Fitting a nanobody to a DUF2203 family protein

How does a binder grip a surface where oily side chains lie among charged ones? Burying the oily groups is generally favorable, but a charge stripped of water needs a partner in return. That is the problem posed by this site on a DUF2203 family protein from Chloroflexota. All structures and binding effects here are model predictions, not experimental findings.

Target sequence: MPAKFFTVEEANALLPEIEPLMLSLQRLNQELLEVRGRMAAWQWKARANGHLAMPDLEADARRARELAEEVQALVRRVEALGCEVKDLDLGLVDFPALRNGRPVYLCWRLGEPQVAYWHELDTGFAGRRPIDW

Starting nanobody: QVQLQESGGGLVQAGGSLRLSCKASGIIVRIYYMTWYRQAPGKERELVALISPSGIPRTVDSVKGRFTISRDNVQNTVYLEMNNLKPEDTAVYYCNAIRKGEKPEYWGQGTQVTVSS

Modelled complex:
């Protein structure tokens, strides 16, 4: 369980393992949001129209639990590689690194061909800049 | 007002051990990235170890296996356990705190560690 600071090369070497997991995470997260949206709509309709049909809501609740568990398991798999999952919609992953002796994150998101950006600990994705080392 | 107060430094023989403490007031260490830096005479300040808000410790290669960063959220204190000390570990050790979304980082005033051969 080594916690480490990554070089750019080390982070890039993990992308073949990380990218398919993050694609799965993005898809699962979108399905989870859809299921939760249906559950909220069911509950609202039940208030307006009387008794809620228990099997439909129960099935969605079960699916939401299954999806949440799958999402957590995949996040753990990605983070076991030493990086941090920061956003499931964007497919955003941060790698702890050092820049000029100070802690920073190397930053990658789904769709980017390589790890090419970094940001300060306090700025996040919005403050990322091209790697200059 | 935020204060980071380091303590636990001193003179130790090579091969010895020290535990540095960084007691914080004005912030809650659990929600900050807490870092130890050191600066030897004539050298640039360098990172030694970091503990993230999630509690994950990380160390630089030069001290891996010898130094351990940890956190006590009840005492609002961060520690650096230093084992098998070497003369090149001689430096002033500084505590630092950064939180995502907040501009000012905070620094302690440092504690001297001197390792004699």
């Amino acid at each position: 369980m080594p916690a480490k600071f990554f070089t750019v090369e080390e982070a890039n070497a993990l992308l073949p393992e990380i990218e398919p997991l993050m694609l799965s995470l993005q898809r699962l997260n979108q399905e989870l949001l859809e299921v939760r949206g249906r559950m909220a709509a069911w509950q609202w309709k039940a208030r307006a129209n009387g008794h809620l049909a228990m099997p439909d809501l129960e099935a969605d609740a079960r699916r939401a639990r299954e999806l949440a568990e799958e999402v957590q398991a995949l996040v753990r798999r990605v983070e076991a590689l030493g990086c941090e999952v920061k956003d499931l919609d964007l497919g955003l992953v941060d790698f702890p690194a050092l820049r000029n002796g100070r802690p920073v994150y190397l930053c990658w998101r789904l769709g980017e061909p390589q790890v090419a950006y970094w940001h300060e600990l306090d700025t996040g994705f919005a403050g990322r800049r091209p790697i200059d080392w | 007002q935020v204060q980071l107060q380091e303590s636990g430094g001193g003179l130790v023989q090579a091969g010895g051990s020290l535990r540095l403490s960084c007691k914080a007031s004005g912030i809650i260490v659990r929600i900050y990235y807490m870092t130890w830096y050191r600066q030897a005479p004539g050298k640039e300040r360098e990172l030694v170890a970091l503990i993230s808000p999630s509690g994950i410790p990380r160390t630089v290669d030069s001290v891996k296996g010898r130094f351990t960063i940890s956190r006590d959220n009840v005492q609002n204190t961060v520690y650096l356990e230093m084992n098998n000390l070497k003369p090149e570990d001689t430096a002033v050790y500084y505590c630092n705190a950064i939180r995502k979304g907040e501009k000012p980082e905070y620094w302690g005033q440092g504690t001297q560690v001197t390792v004699s051969s």

Numbering runs sequentially along each chain, without an antibody scheme. Every swap is in the binder, and each candidate is built on the running best, initially the starting nanobody.

1. The candidate combines P57V and R58L in CDR2 with K103Y in CDR3. P57 grazes target A3, and K103 grazes target D122. R58 lies against target A3, F5 and P96, hydrogen-bonds to K4's backbone and forms a salt bridge with E84. Would these swaps be expected to raise or lower binding? Lower it, most likely. No reliable placement emerges, and no single swap can be blamed.

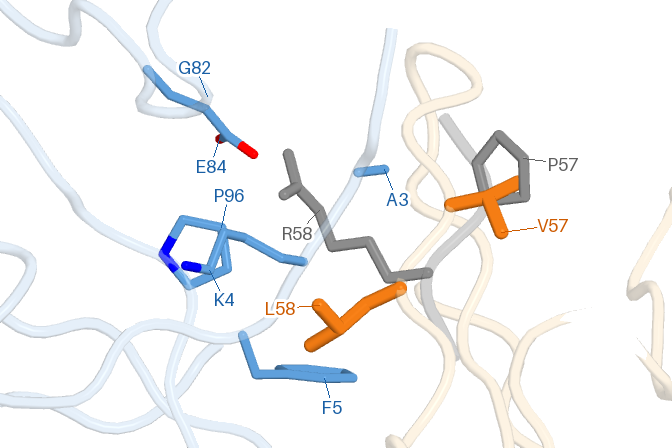
R58L and P57V overlaid on the earlier pose near target A3, F5 and E84, with old side chains gray, new ones orange and target residues blue. Only one of the repeated predictions is pictured each time, with dashes for its possible hydrogen bonds; the description keeps to bonds found in a majority of the models.

2. Y33H, R58Y and K100V come together. In CDR1, Y33 touches target L121 and Y105, hydrogen-bonding to the latter; in CDR3, K100 rests against target D122. Does the candidate bind better in the model? No, worse. Its position is uncertain, perhaps because three contact points change at once.

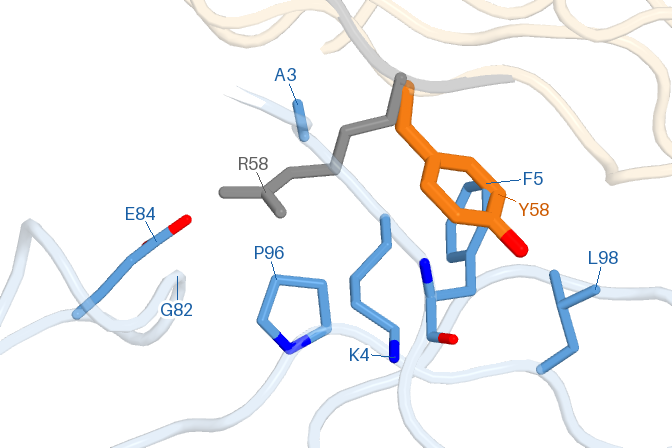
R58Y overlaid on the earlier pose near target F5, E84 and P96.

3. Y33G removes the ring beside target Y105 and L121, while R58Y and K103Y replace the residues by target E84 and D122. Is this a predicted improvement? No, a regression. The model cannot settle on a binding arrangement, and the swaps' effects cannot be separated.

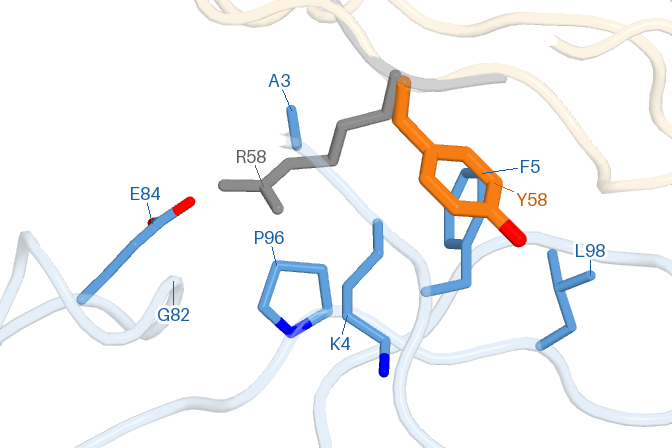
R58Y superimposed on the earlier pose beside target A3, F5 and E84.

4. R99K changes a CDR3 residue that only brushes target D122. Is it predicted to enhance affinity, reduce it or be neutral? Neutral, so R99 stays. Lysine keeps both the charge and the faint contact, which probably explains the tie.

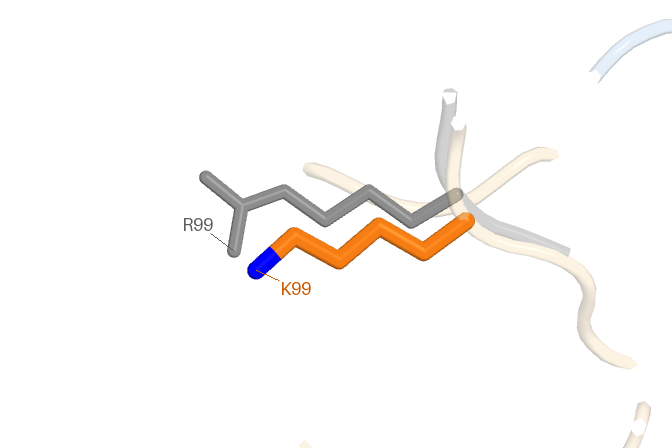
R99K, with no target residue close enough to draw.

5. R58Y alone replaces the arginine spanning target F5 and E84. Is this a stronger binder in the model? No, a weaker one, with no dependable pose. A stiff, bulky ring may fit poorly here, and this swap could suffice to explain candidates 2 and 3.

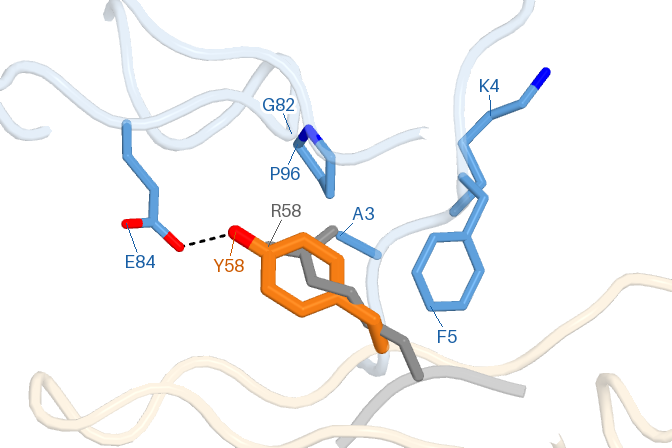
R58Y near target K4, F5, E84 and P96.

6. S54R lengthens a CDR2 residue that has no steady target contact. Is the candidate likely to gain or lose affinity? Likely to gain, and it becomes the running best. R54 forms a salt bridge with E79 on a target helix. That pairing apparently outweighs the loss of framework Y37's hydrogen bond to target R102.

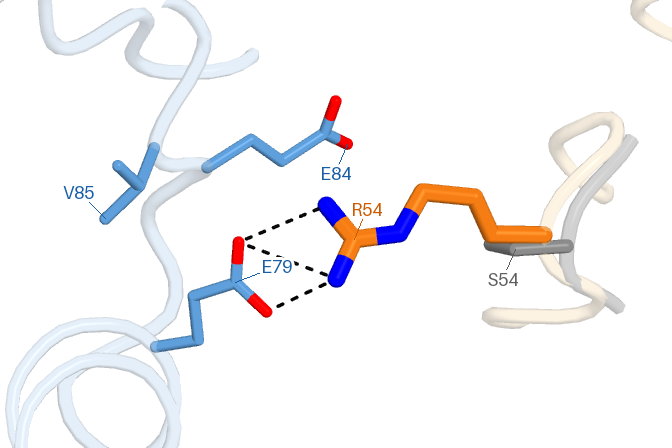
S54R near target E79, E84 and V85.

7. R54I replaces the arginine paired with target E79. Should predicted binding rise or fall? Fall, most likely. The pose becomes uncertain. Isoleucine cannot make the salt bridge, but neither could serine, so an oily group may also be unwelcome among these acids.

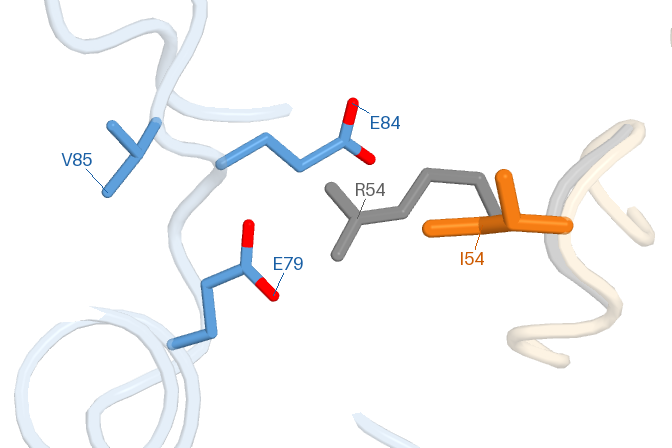
R54I near target E79, E84 and V85.

8. R58Q alters an arginine that now touches target A3, K4, F5 and P96, bonds to the K4 and G82 backbones, and pairs with E84. Does modelled binding go up? No, it drops sharply, leaving no trustworthy placement. Glutamine may fall between two options, lacking both a charge for E84 and an oily tip for F5.

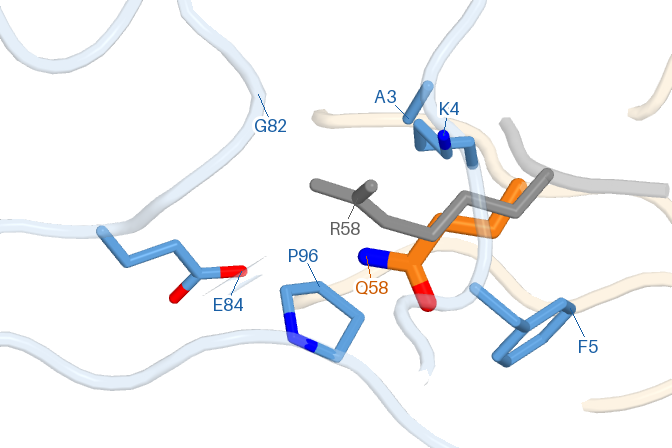
R58Q near target F5, G82, E84 and P96.

9. Y33F removes the hydroxyl that bonds to target Y105. Does the model see an improvement? No, binding is neither better nor worse, and Y33 stays. Phenylalanine still lies against target Y105 and L121, suggesting that the hydrogen bond adds little.

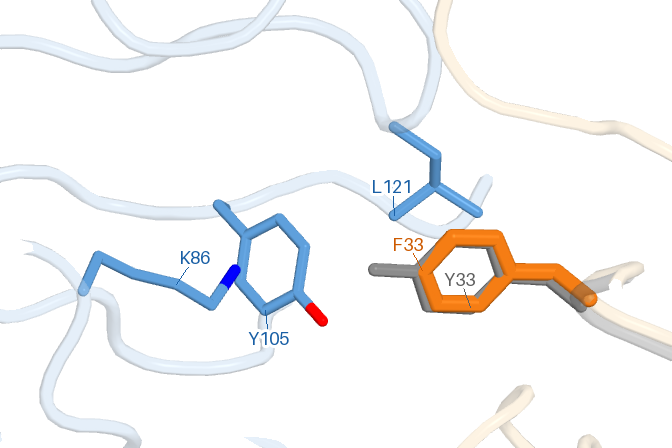
Y33F beside target K86, Y105 and L121.

10. I28S in CDR1 joins S52T and I56L in CDR2. Neither I28 nor S52 holds a steady contact, and I56 skims target A3. How would the model class their effect on affinity? As enhancing, and all three carry forward. L56 settles against target E84, T52 brushes target E84 and Y105, and S28 remains out of contact. Binder R58 loses its bond to target K4's backbone. A closer CDR2 fit may help, though no swap is isolated.

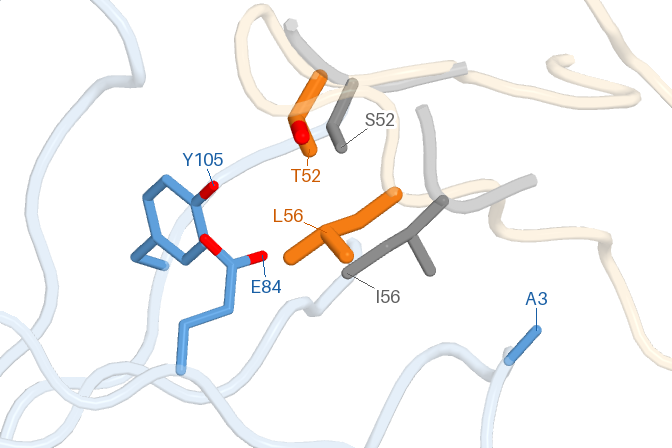
I56L and S52T near target A3, E84 and Y105.

11. T52D replaces the threonine lightly touching target E84 and Y105. Is the candidate predicted to be stronger? No, weaker. D52 puts a negative charge beside target E84, and repulsion is the likely cost. Binder R54 gains a salt bridge to E84, but L56 loses contact with it.

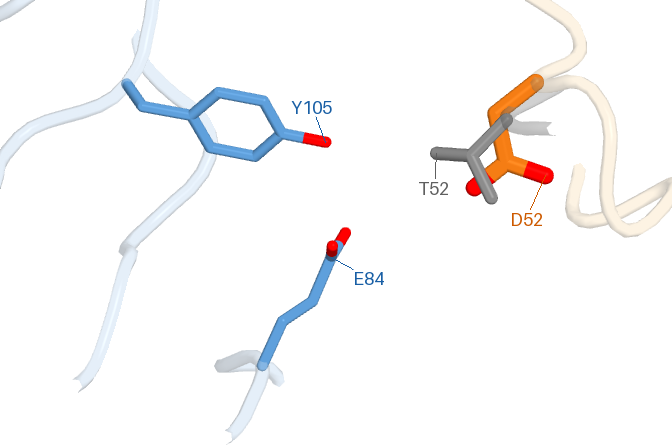
T52D beside target E84 and Y105.

12. R58V shortens the arginine that currently touches target A3, F5 and P96, bonds to the P2 and G82 backbones, and pairs with E84. Is affinity expected to grow or shrink? To grow, making this the running best. V58 nestles against target A3, K4, F5 and P96. Binder L50 shifts from target P103 to F5, and T52 now presses against and hydrogen-bonds to target E84. Compact valine probably suits the oily patch while threonine tends to the acid, an arrangement that may depend on the preceding CDR2 swaps.

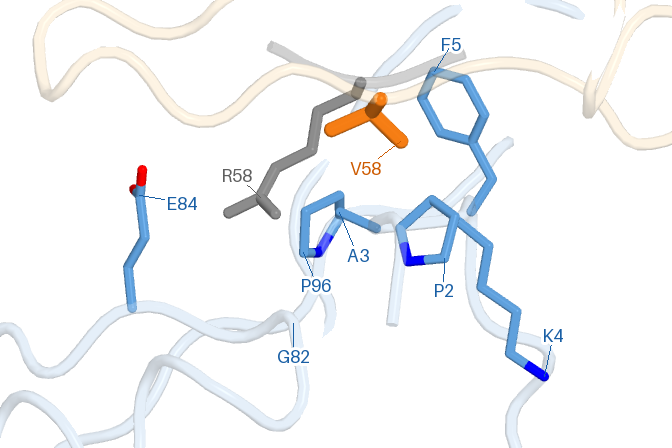
R58V near target A3, K4, F5, E84 and P96.

13. L50Y, T52V and T59S all fall in CDR2. L50 meets target F5, T52 bonds to target E84, and T59 skirts target A3, K4 and F5. Would they be expected to raise or lower binding? Lower it greatly, with no convincing pose. Crowding at F5 or losing threonine's hydroxyl could each contribute.

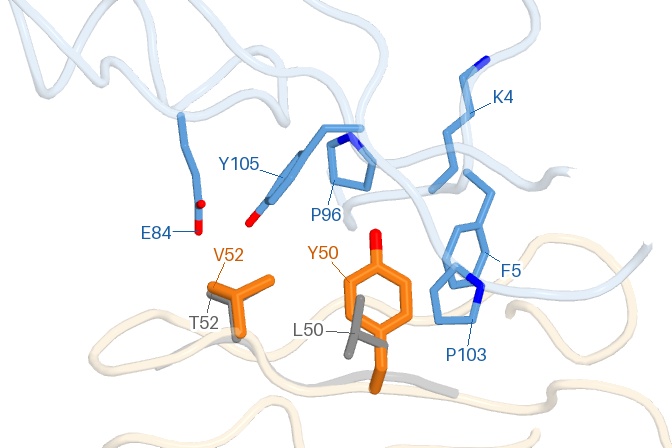
L50Y and T52V overlaid on the earlier pose near target F5, E84 and Y105.

14. Y33W enlarges the ring against target Y105 and L121. Does predicted binding improve? No, it stays about the same, and Y33 is kept. Tryptophan preserves both contacts and the hydrogen bond to Y105, so this spot appears to accept different large aromatics.

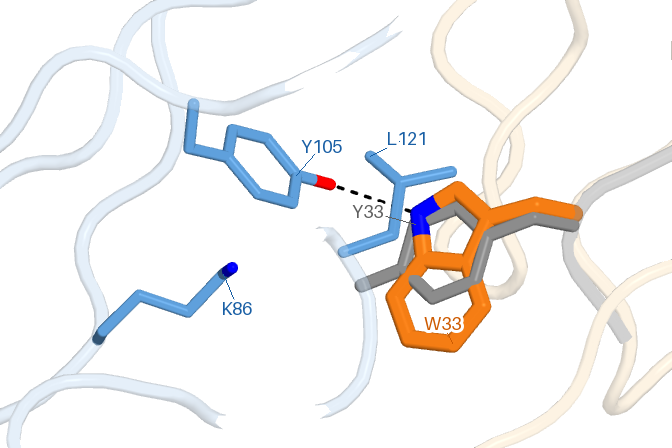
Y33W beside target K86, Y105 and L121.

15. The swaps are T52V, V58W and K103R. T52 bonds to target E84, V58 sits against target A3, K4, F5 and P96, and K103 has no steady contact. Is this a computed improvement? No, a large regression, and the binder cannot be placed reliably. Tryptophan may be too bulky and valine cannot hydrogen-bond to E84, but neither is tested alone.

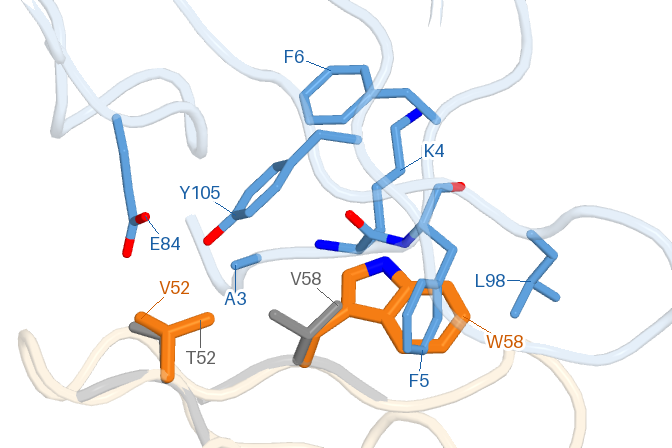
V58W and T52V overlaid on the earlier pose near target A3, F5 and E84.

16. L50V shortens the residue against target F5. With it come I98H, in CDR3 at the fringe of target R102, L121 and D122, and K103N, at a position without steady contact. Is the predicted effect enhancing, reducing or neutral? Strongly affinity-reducing. V50 still meets target F5, H98 lies against target D122, and N103 stays free. These contacts do not explain the drop.

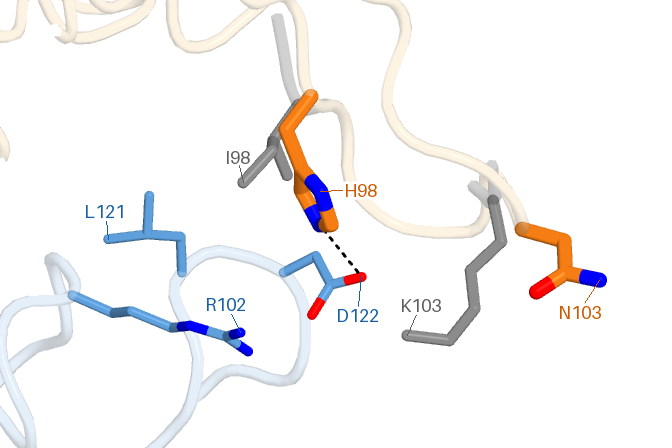
I98H and K103N near target R102, L121 and D122.

17. I98V trims the residue grazing target R102, L121 and D122. Is this a stronger binder in the model? No, it binds about as well, and I98 stays. V98 still brushes target L121 and D122, so the missing carbon probably matters little. Binder P57 gains contact with target P2 and a backbone hydrogen bond to target A3, without evident benefit.

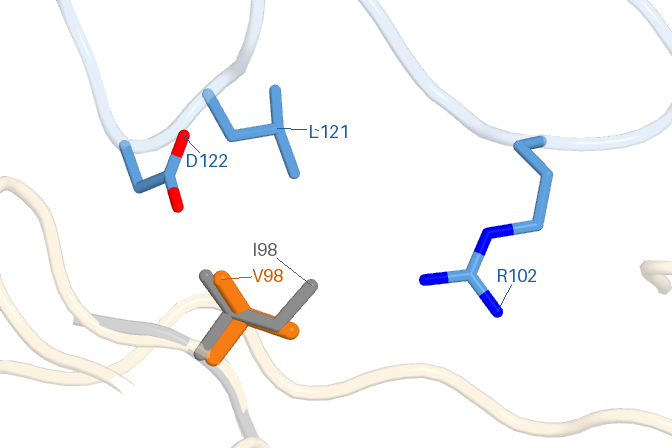
I98V near target R102, L121 and D122.

The best design overall is candidate 12, carrying I28S, S52T, S54R, I56L and R58V. It is predicted to bind far better than the starting nanobody, with a confidently modelled interface.

Final sequence: QVQLQESGGGLVQAGGSLRLSCKASGISVRIYYMTWYRQAPGKERELVALITPRGLPVTVDSVKGRFTISRDNVQNTVYLEMNNLKPEDTAVYYCNAIRKGEKPEYWGQGTQVTVSS

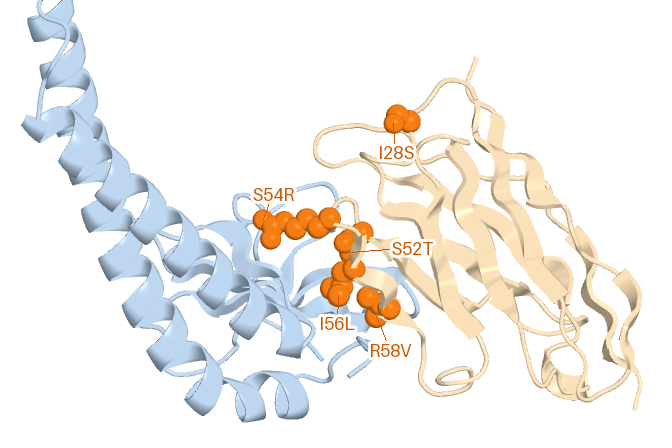
The final complex, with the target pale blue, the binder pale orange and side chains that differ from the start as orange spheres.

What does this target want from a binder? The predictions favor aliphatic side chains around target A3, F5 and P96, supplied by binder L47, L50, L56, V58 and V60. For the acidic patch, they favor arginine at binder position 54, reaching target E79, and a small, neutral hydrogen-bond donor at 52 for target E84. Tyrosine, phenylalanine and tryptophan serve about equally at binder position 33, against target Y105 and L121. In CDR3, K100 and the G101 backbone hold target D122, and E105 pairs with target R102, although none is tested alone.

The predictions argue against an acid at binder position 52, isoleucine at 54, and tyrosine or glutamine at 58. They also suggest that a salt bridge can be worth giving up, as at 58, when a compact side chain fits the oily surface and a neighbor partners the exposed charge.